Client: The surface this nanobody covers is a patch of helices and adjoining loops on its target, a carrier domain-containing protein from Nocardiaceae.

The target sequence is: MTASNRSSSSPGQSRTQTHSRVQPTDHSDGEQRNMSKQRMATTITSFWERALGEENLTLDDNFFDLGGDSLTAAKILALIQREYGLQAELHLIFNNPTIEEFVEAVDEELAGVAPRGEDA

The starting nanobody is: EVQLVESGGGLVQPGRSLTLSCAASGFTDSFIYVGWYRQAPGKQRELVAAIFRGKPDYADSVKGRFTISRDNAKNSIYLQMNSLRPEDTALYYCAALQRVRGMWIARWGQGTQVTVSS

Predicted starting complex, target first:
Amino acid sequence: MTASNRSSSSPGQSRTQTHSRVQPTDHSDGEQRNMSKQRMATTITSFWERALGEENLTLDDNFFDLGGDSLTAAKILALIQREYGLQAELHLIFNNPTIEEFVEAVDEELAGVAPRGEDA
Amino acid sequence: EVQLVESGGGLVQPGRSLTLSCAASGFTDSFIYVGWYRQAPGKQRELVAAIFRGKPDYADSVKGRFTISRDNAKNSIYLQMNSLRPEDTALYYCAALQRVRGMWIARWGQGTQVTVSS
């Protein structure tokens, strides 16, 4: 079979057909994923700091307690889209109002786990 | 549950005014966030104005020209747009966050078109 046509992405991403470079020399997938998430947490913390005009935020800091508003939410979501290509919706930050929760939510979106909050 | 319906869009000449309305059904006091967004062709949707915890905020591009207001008794949100410019041309969406079982659910209207053209 020749190379497949460009197909539109579909919700069931657990079946993504990619030629994975699985290397048995790595420790484990969980270890590499944890380090990647830590880098994401650092990056997203910096987005919050820039948008809110704060410094030295921690994973426990809460968007609403820091005085987050409509403009700061919009800035954070735009930074997420620029960095990760993820078009995150407004409720993502409101339902995940700590940095830790928000990082987890972004990580899940990027891993292809479809959230269920968009239905009417 | 909650539905948002925008109205008041149209074609207007530069310098004129329009008032957009957004009627919300099915909730009142779960409105800690209401806002107006707009999306021009080929651009990302952007915040225009919002009320969060009673405090209005505006994008820099509309400050001094647009005013957001809310009438809780009528479950309605308004956007007064004065001194309209061609760059205000966009599909305007009303948005709100509804509290449902401890979670915030984003509700969006279908949009109302505003076209500013001479």

Consultant: Every structure and binding effect here comes from computation, not from measurement. Numbering runs sequentially along each chain, with no antibody scheme. Each mutant is compared with the parent sequence, meaning the best design so far.

Client: Suppose I claim that the R53K/L97D mutant binds better than the starting design. Do you agree?

Consultant: I disagree; it is predicted to bind worse. In the parent, L97 in the binder's CDR3 rests against target L90, H91 and F94, while R53 in CDR2 only grazes target F64. The mutant has no reliable modelled placement. A carboxylate is probably costly to bury in that largely nonpolar patch, though the two substitutions are not separated.

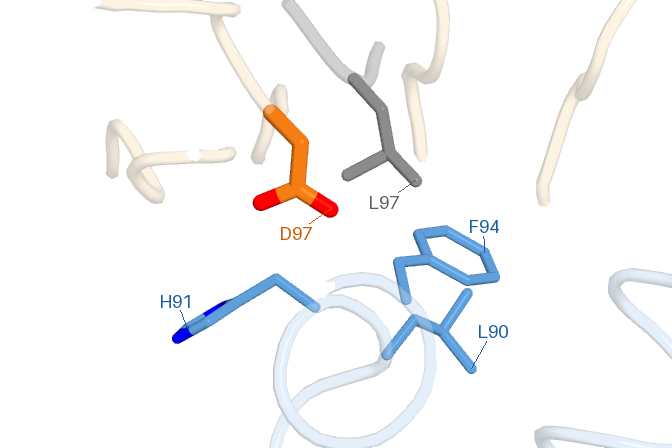
Binder substitution L97D is shown beside target L90, H91 and F94, with the old side chain gray, the new one orange and the target's residues blue. Only one of the repeated predictions is pictured each time, with dashes for its possible hydrogen bonds; only those that persist from model to model count as bonds in the text.

Client: We are deciding which designs to keep. Should Y33A/A106L bind worse than the parent sequence?

Consultant: Yes, the prediction is worse. The binder's Y33, in CDR1, lies against target L90, and its A106, in CDR3, against target H91. Alanine removes an aromatic ring and leucine adds bulk at an existing contact. Either could matter, but the mutant's position is too uncertain to tell.

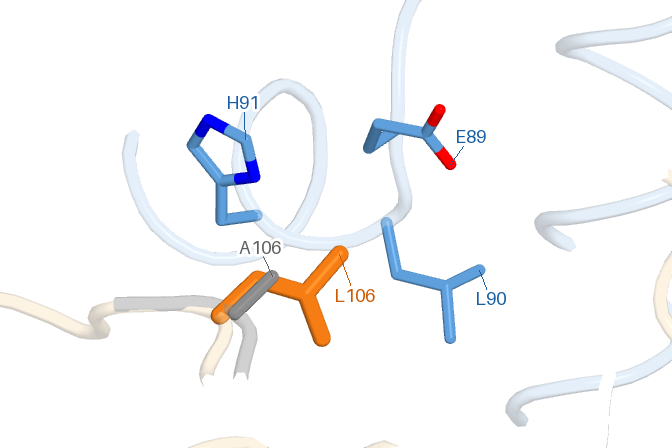
Binder substitution A106L is shown with target E89, L90 and H91.

Client: Does F52R improve complementarity at the interface?

Consultant: No, predicted binding worsens sharply. F52, in the binder's CDR2, sits against target F64, D69 and F94. Arginine might seem a good partner for D69, but no dependable complex emerges. I infer that the two target phenylalanines favor a nonpolar ring as their neighbor.

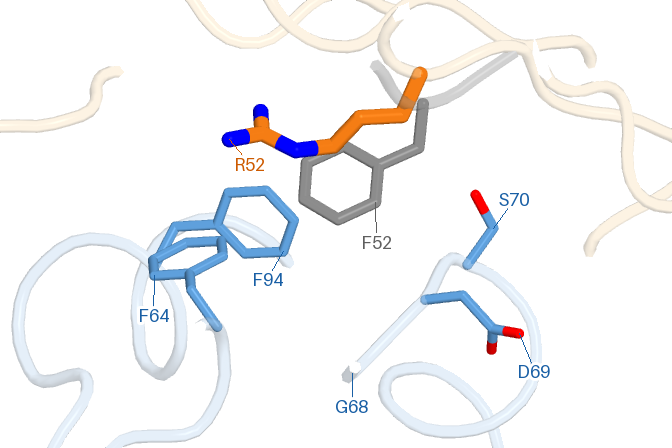
Binder substitution F52R is laid onto the parent's pose, near target F64, D69 and F94.

Client: Would R53N hurt how this binder sticks to the target?

Consultant: No, it is expected to have no real effect. The binder's arginine only brushes target F64, and asparagine makes no lasting contact, so there seems little to lose. The parent sequence keeps R53.

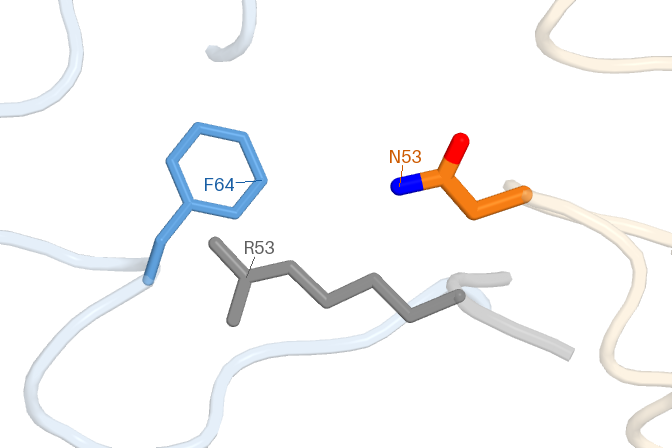
Binder substitution R53N is shown with target F64.

Client: Does L97F undermine what the parent sequence already does well?

Consultant: Yes, it badly undermines predicted binding. The binder's leucine fits against target L90, H91 and F94, whereas the mutant cannot be placed with confidence. Phenylalanine is also hydrophobic, so its larger, rigid ring may simply be a poor shape for this spot.

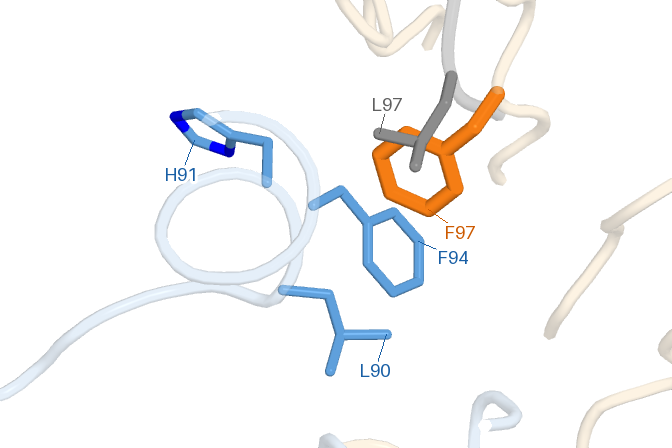
Binder substitution L97F is shown with target L90, H91 and F94.

Client: Is A50K an upgrade for binding?

Consultant: No, it is a predicted downgrade. A50, in the binder's CDR2, just reaches target S70, and the lysine's contacts are uncertain. A light contact need not mean spare room, and a long, charged side chain may be hard to accommodate here.

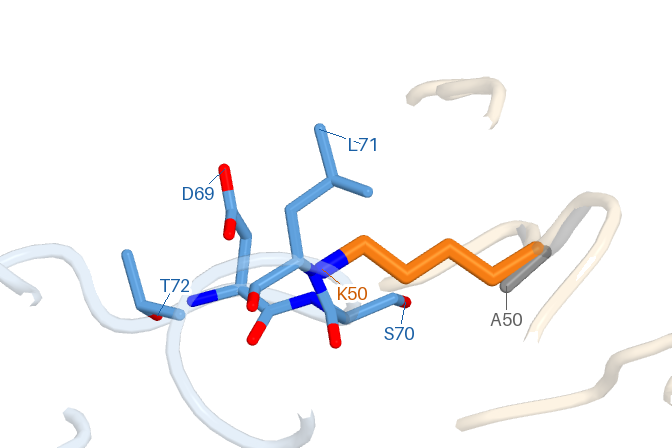
Binder substitution A50K is laid onto the parent's pose, near target D69, S70, L71 and T72.

Client: My claim is that W104I/A106H makes a better binder than the parent sequence. Agree or disagree?

Consultant: Disagree; it is computed to bind far worse. W104, in the binder's CDR3, lies against target F94 and N95 and forms a backbone hydrogen bond to N95, while binder A106 meets target H91. The mutant gives no trustworthy arrangement. Losing the broad indole ring could be responsible, as could crowding by histidine.

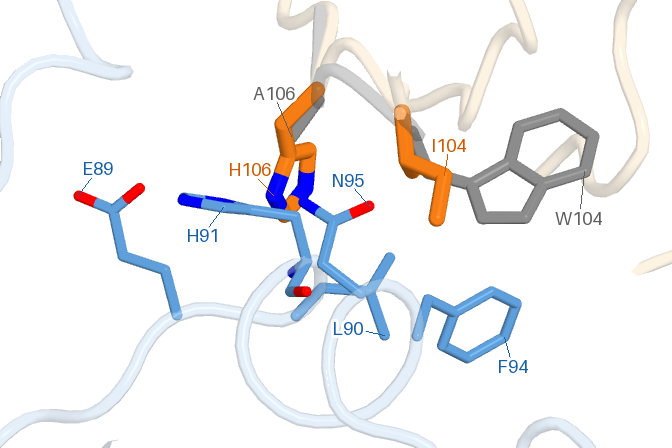
Binder substitutions W104I/A106H are laid onto the parent's pose, near target H91, F94 and N95.

Client: Should the L97K mutant bind worse than the parent sequence?

Consultant: Yes, far worse by prediction. The contacts of binder L97 with target L90, H91 and F94 give way to an unsettled complex. Mutants carrying either charge here fare poorly, which suggests that the site offers little to repay stripping water from a charged group.

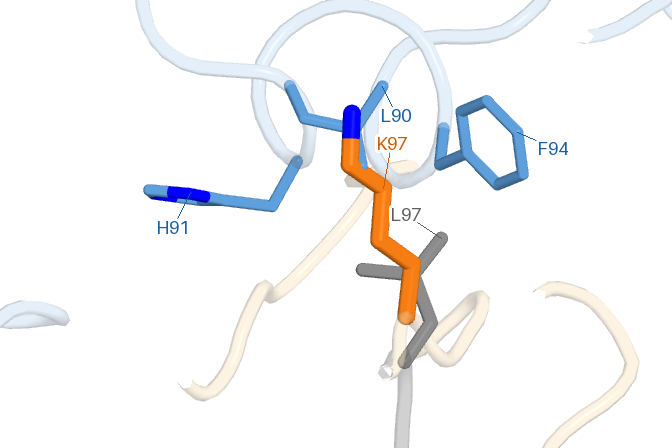
Binder substitution L97K is laid onto the parent's pose, near target L90, H91 and F94.

Client: Does A50V/F52L give a better fit to the target?

Consultant: No, modelled binding falls steeply, and the new contacts are unclear. Valine adds branching where the binder skims target S70. Leucine stays nonpolar but lacks the flat ring that meets target F64, D69 and F94. Both are plausible causes.

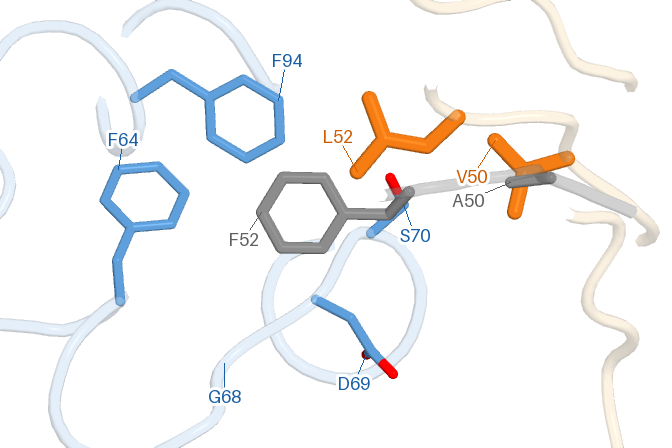
Binder substitutions A50V/F52L are shown with target F64, D69, S70 and F94.

Client: Would F52Y/D57S hurt the binder's grip?

Consultant: Yes, it is predicted to hurt a great deal. D57, in the binder's CDR2, touches target L71 and sits near the like charge of target D69. Serine should ease that repulsion, yet the mutant finds no convincing placement. Tyrosine's hydroxyl may be unwelcome near target F64 and F94, or the aspartate may be more useful than it looks.

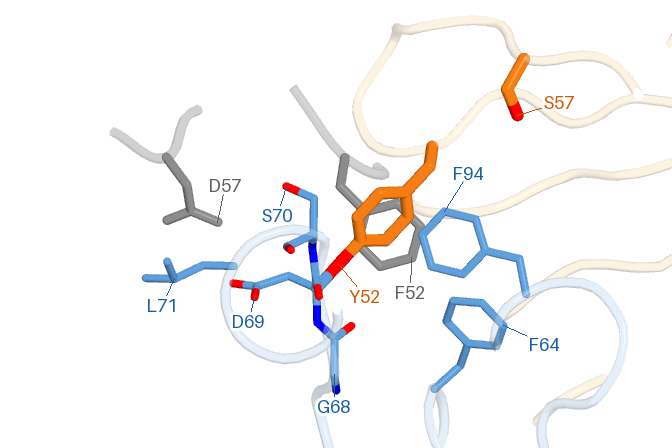
Binder substitutions F52Y/D57S are shown with target F64, D69, L71 and F94.

Client: Does A50H undercut the parent sequence?

Consultant: Yes, expected binding is weaker. The binder's alanine makes only glancing contact with target S70, and where histidine would sit is unresolved. Together with the lysine mutant, this suggests that the position suits a small side chain.

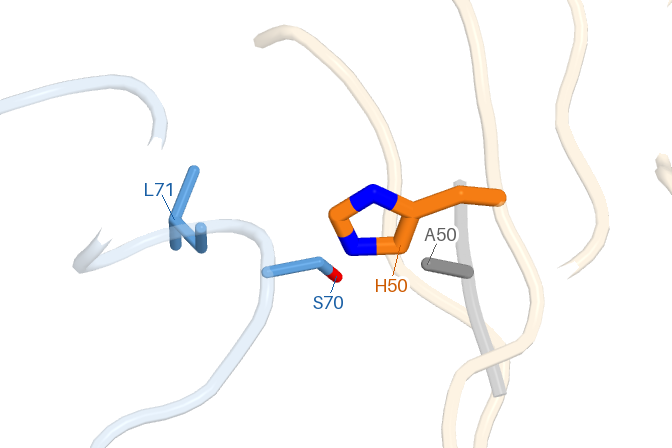
Binder substitution A50H is shown with target S70 and L71.

Client: Is D57I an upgrade over the parent sequence?

Consultant: No, it is a large predicted downgrade, with no reliable bound arrangement. On paper, isoleucine removes the repulsion with target D69 and offers target L71 a nonpolar partner. The parent's contacts do not explain this result.

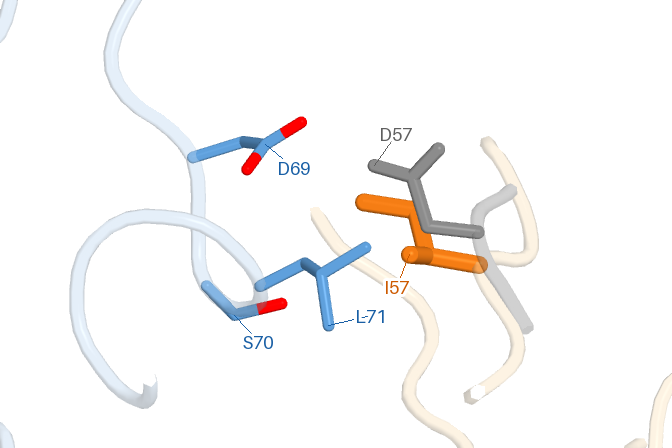
Binder substitution D57I is shown with target D69, S70 and L71.

Client: Say I claim that F52K/A59V binds better than the parent sequence. Do you agree?

Consultant: I disagree; predicted binding is far worse. A59, in the binder's CDR2, scarcely reaches target L71, while binder F52 engages target F64, D69 and F94. The mutant's contacts cannot be read reliably. The result resembles F52R and fits a need for the ring, although valine may contribute.

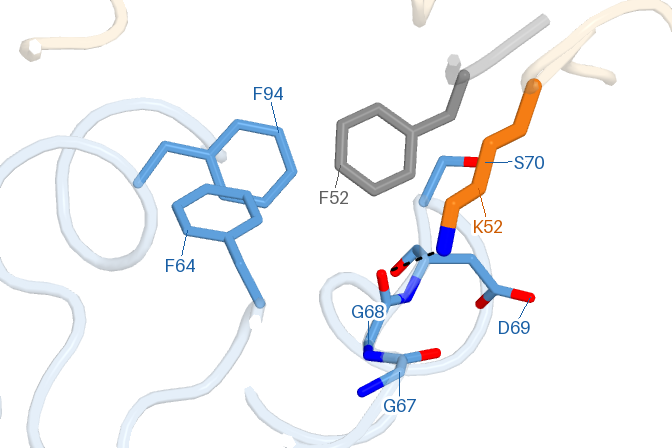
Binder substitution F52K is shown with target F64, D69 and F94.

Client: Should we expect F31I/A106D to bind worse than the parent sequence?

Consultant: No, it is predicted to bind better, and it becomes the parent sequence. Binder A106 simply rests on target H91. Aspartate lies against target E89, L90 and H91 and hydrogen bonds to the backbone of L90 and H91. The binder's framework R45 also gains a salt bridge with target E89.

Backbone amides are good partners for a carboxylate, which may outweigh the like charge of E89 nearby. Binder position 31, in CDR1, has no persistent target contact before or after, but the pair is not separated, so they share the credit.

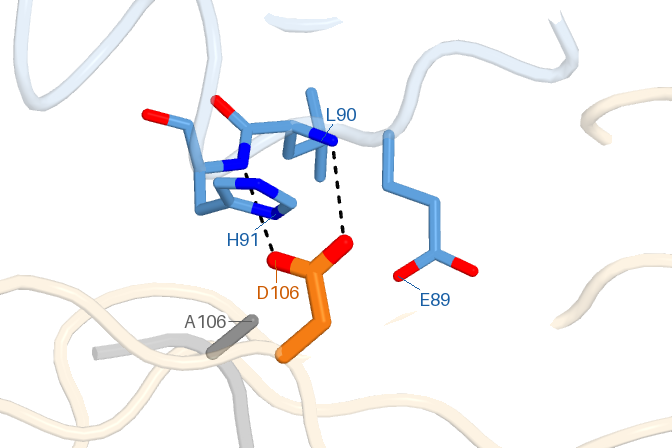
Binder substitution A106D is shown with target E89, L90 and H91.

Client: Does adding Y33W improve complementarity?

Consultant: Yes, predicted binding improves greatly. In this parent, binder Y33 lies against target S70 and L90. Tryptophan keeps the L90 contact and hydrogen bonds to S70. An indole offers both a broad nonpolar face and a hydrogen bond donor, which plausibly suits a leucine and a serine close together. The salt bridge from binder R45 to target E89 is lost, so it appears dispensable. Y33W joins the parent sequence.

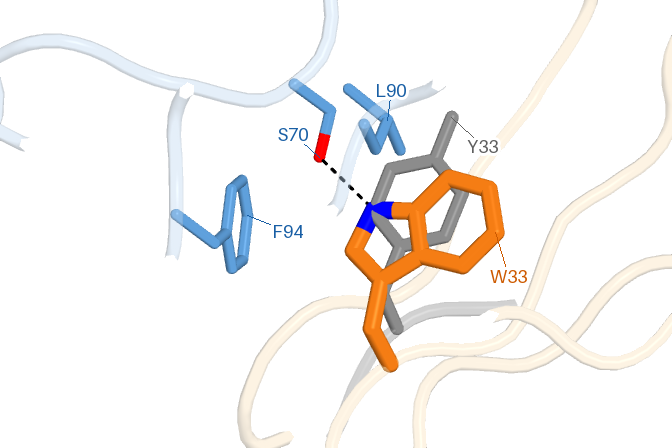
Binder substitution Y33W is shown with target S70, L90 and F94.

Client: Would L97I hurt how this version sticks?

Consultant: Yes, it is predicted to hurt. Isoleucine keeps the leucine's contacts with target L90 and F94 but loses H91, and a new contact between binder W33 and target F94 apparently fails to compensate. The two side chains are isomers, so the position of the branch seems to matter. Leucine stays.

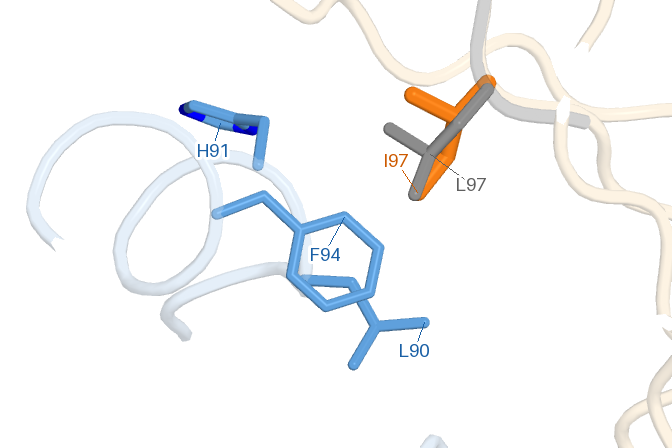
Binder substitution L97I is shown with target L90, H91 and F94.

Client: Does Y58E undermine what the parent sequence does well?

Consultant: No, it keeps pace in the predictions. At this position in the binder's CDR2, tyrosine and glutamate both just graze target L71, which probably explains why such different chemistry is tolerated. The substitution is not carried forward.

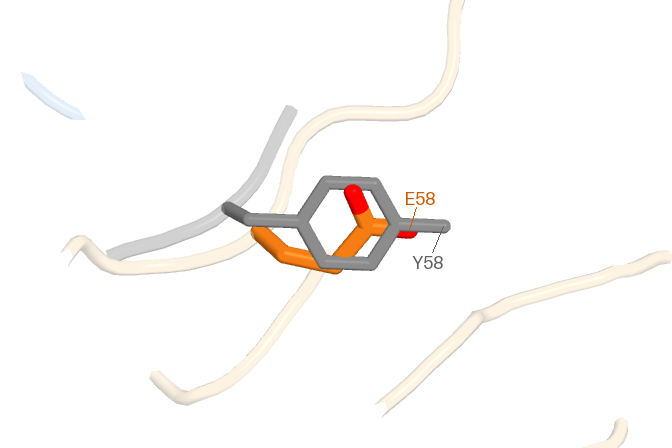
Binder substitution Y58E is shown with no target residue close enough to be drawn.

Client: Is D57Y/D106L an upgrade for binding?

Consultant: No, it is a major computed downgrade. Binder Y57 removes the like charge near target D69 and touches target S70 as well as L71. Binder L106 still meets target E89 and H91, but loses the aspartate's hydrogen bonds to the backbone and side chain of H91. Framework packing also disappears, between binder L47 and target A74 and between binder W108 and target E89. The lost hydrogen bonds are a plausible cause, but D57I shows that changing position 57 alone can be costly too.

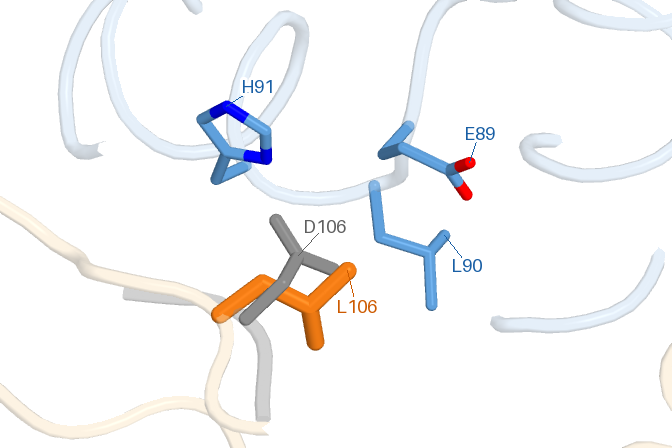
Binder substitution D106L is shown with target E89, L90 and H91.

Client: Which design comes out best overall?

Consultant: The F31I/Y33W/A106D mutant does. It is predicted to bind far better than the start, with moderate confidence in its modelled interface.

Its sequence is: EVQLVESGGGLVQPGRSLTLSCAASGFTDSIIWVGWYRQAPGKQRELVAAIFRGKPDYADSVKGRFTISRDNAKNSIYLQMNSLRPEDTALYYCAALQRVRGMWIDRWGQGTQVTVSS

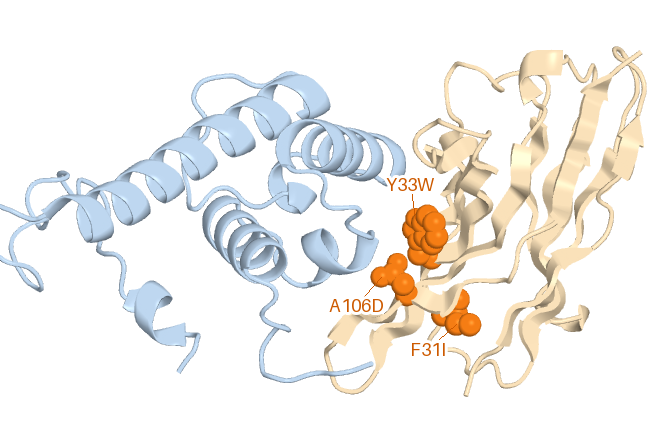
The whole final complex is shown with the target pale blue, the binder pale orange and the side chains that differ from the start as orange spheres.

Client: What does this target want from a binder?

Consultant: The predictions favor a closely fitted nonpolar core. Binder F52 covers target F64 and F94, binder L97 meets target L90, H91 and F94, and binder W104 lies on target F94 and N95, with binder M103 also against N95. The case for W104 rests on its contacts and a paired substitution.

Around that core, they favor well-placed hydrogen bonds. Tryptophan at binder position 33, bonding to target S70 while covering L90, is the clearest single gain. Aspartate at binder position 106 bonds to target H91, though its benefit is seen only alongside F31I. The framework takes part too, with binder Q44 and W108 bonding to target Q81 and E89 respectively, but no mutant probes those positions.

On the binder, the predictions favor keeping position 50 small and retaining D57 despite the nearby like charge, while peripheral positions 53 and 58 tolerate asparagine and glutamate respectively. They argue against charge at 52 or 97, and against treating hydrophobic residues as interchangeable, since at 97 neither phenylalanine nor isoleucine stands in for leucine.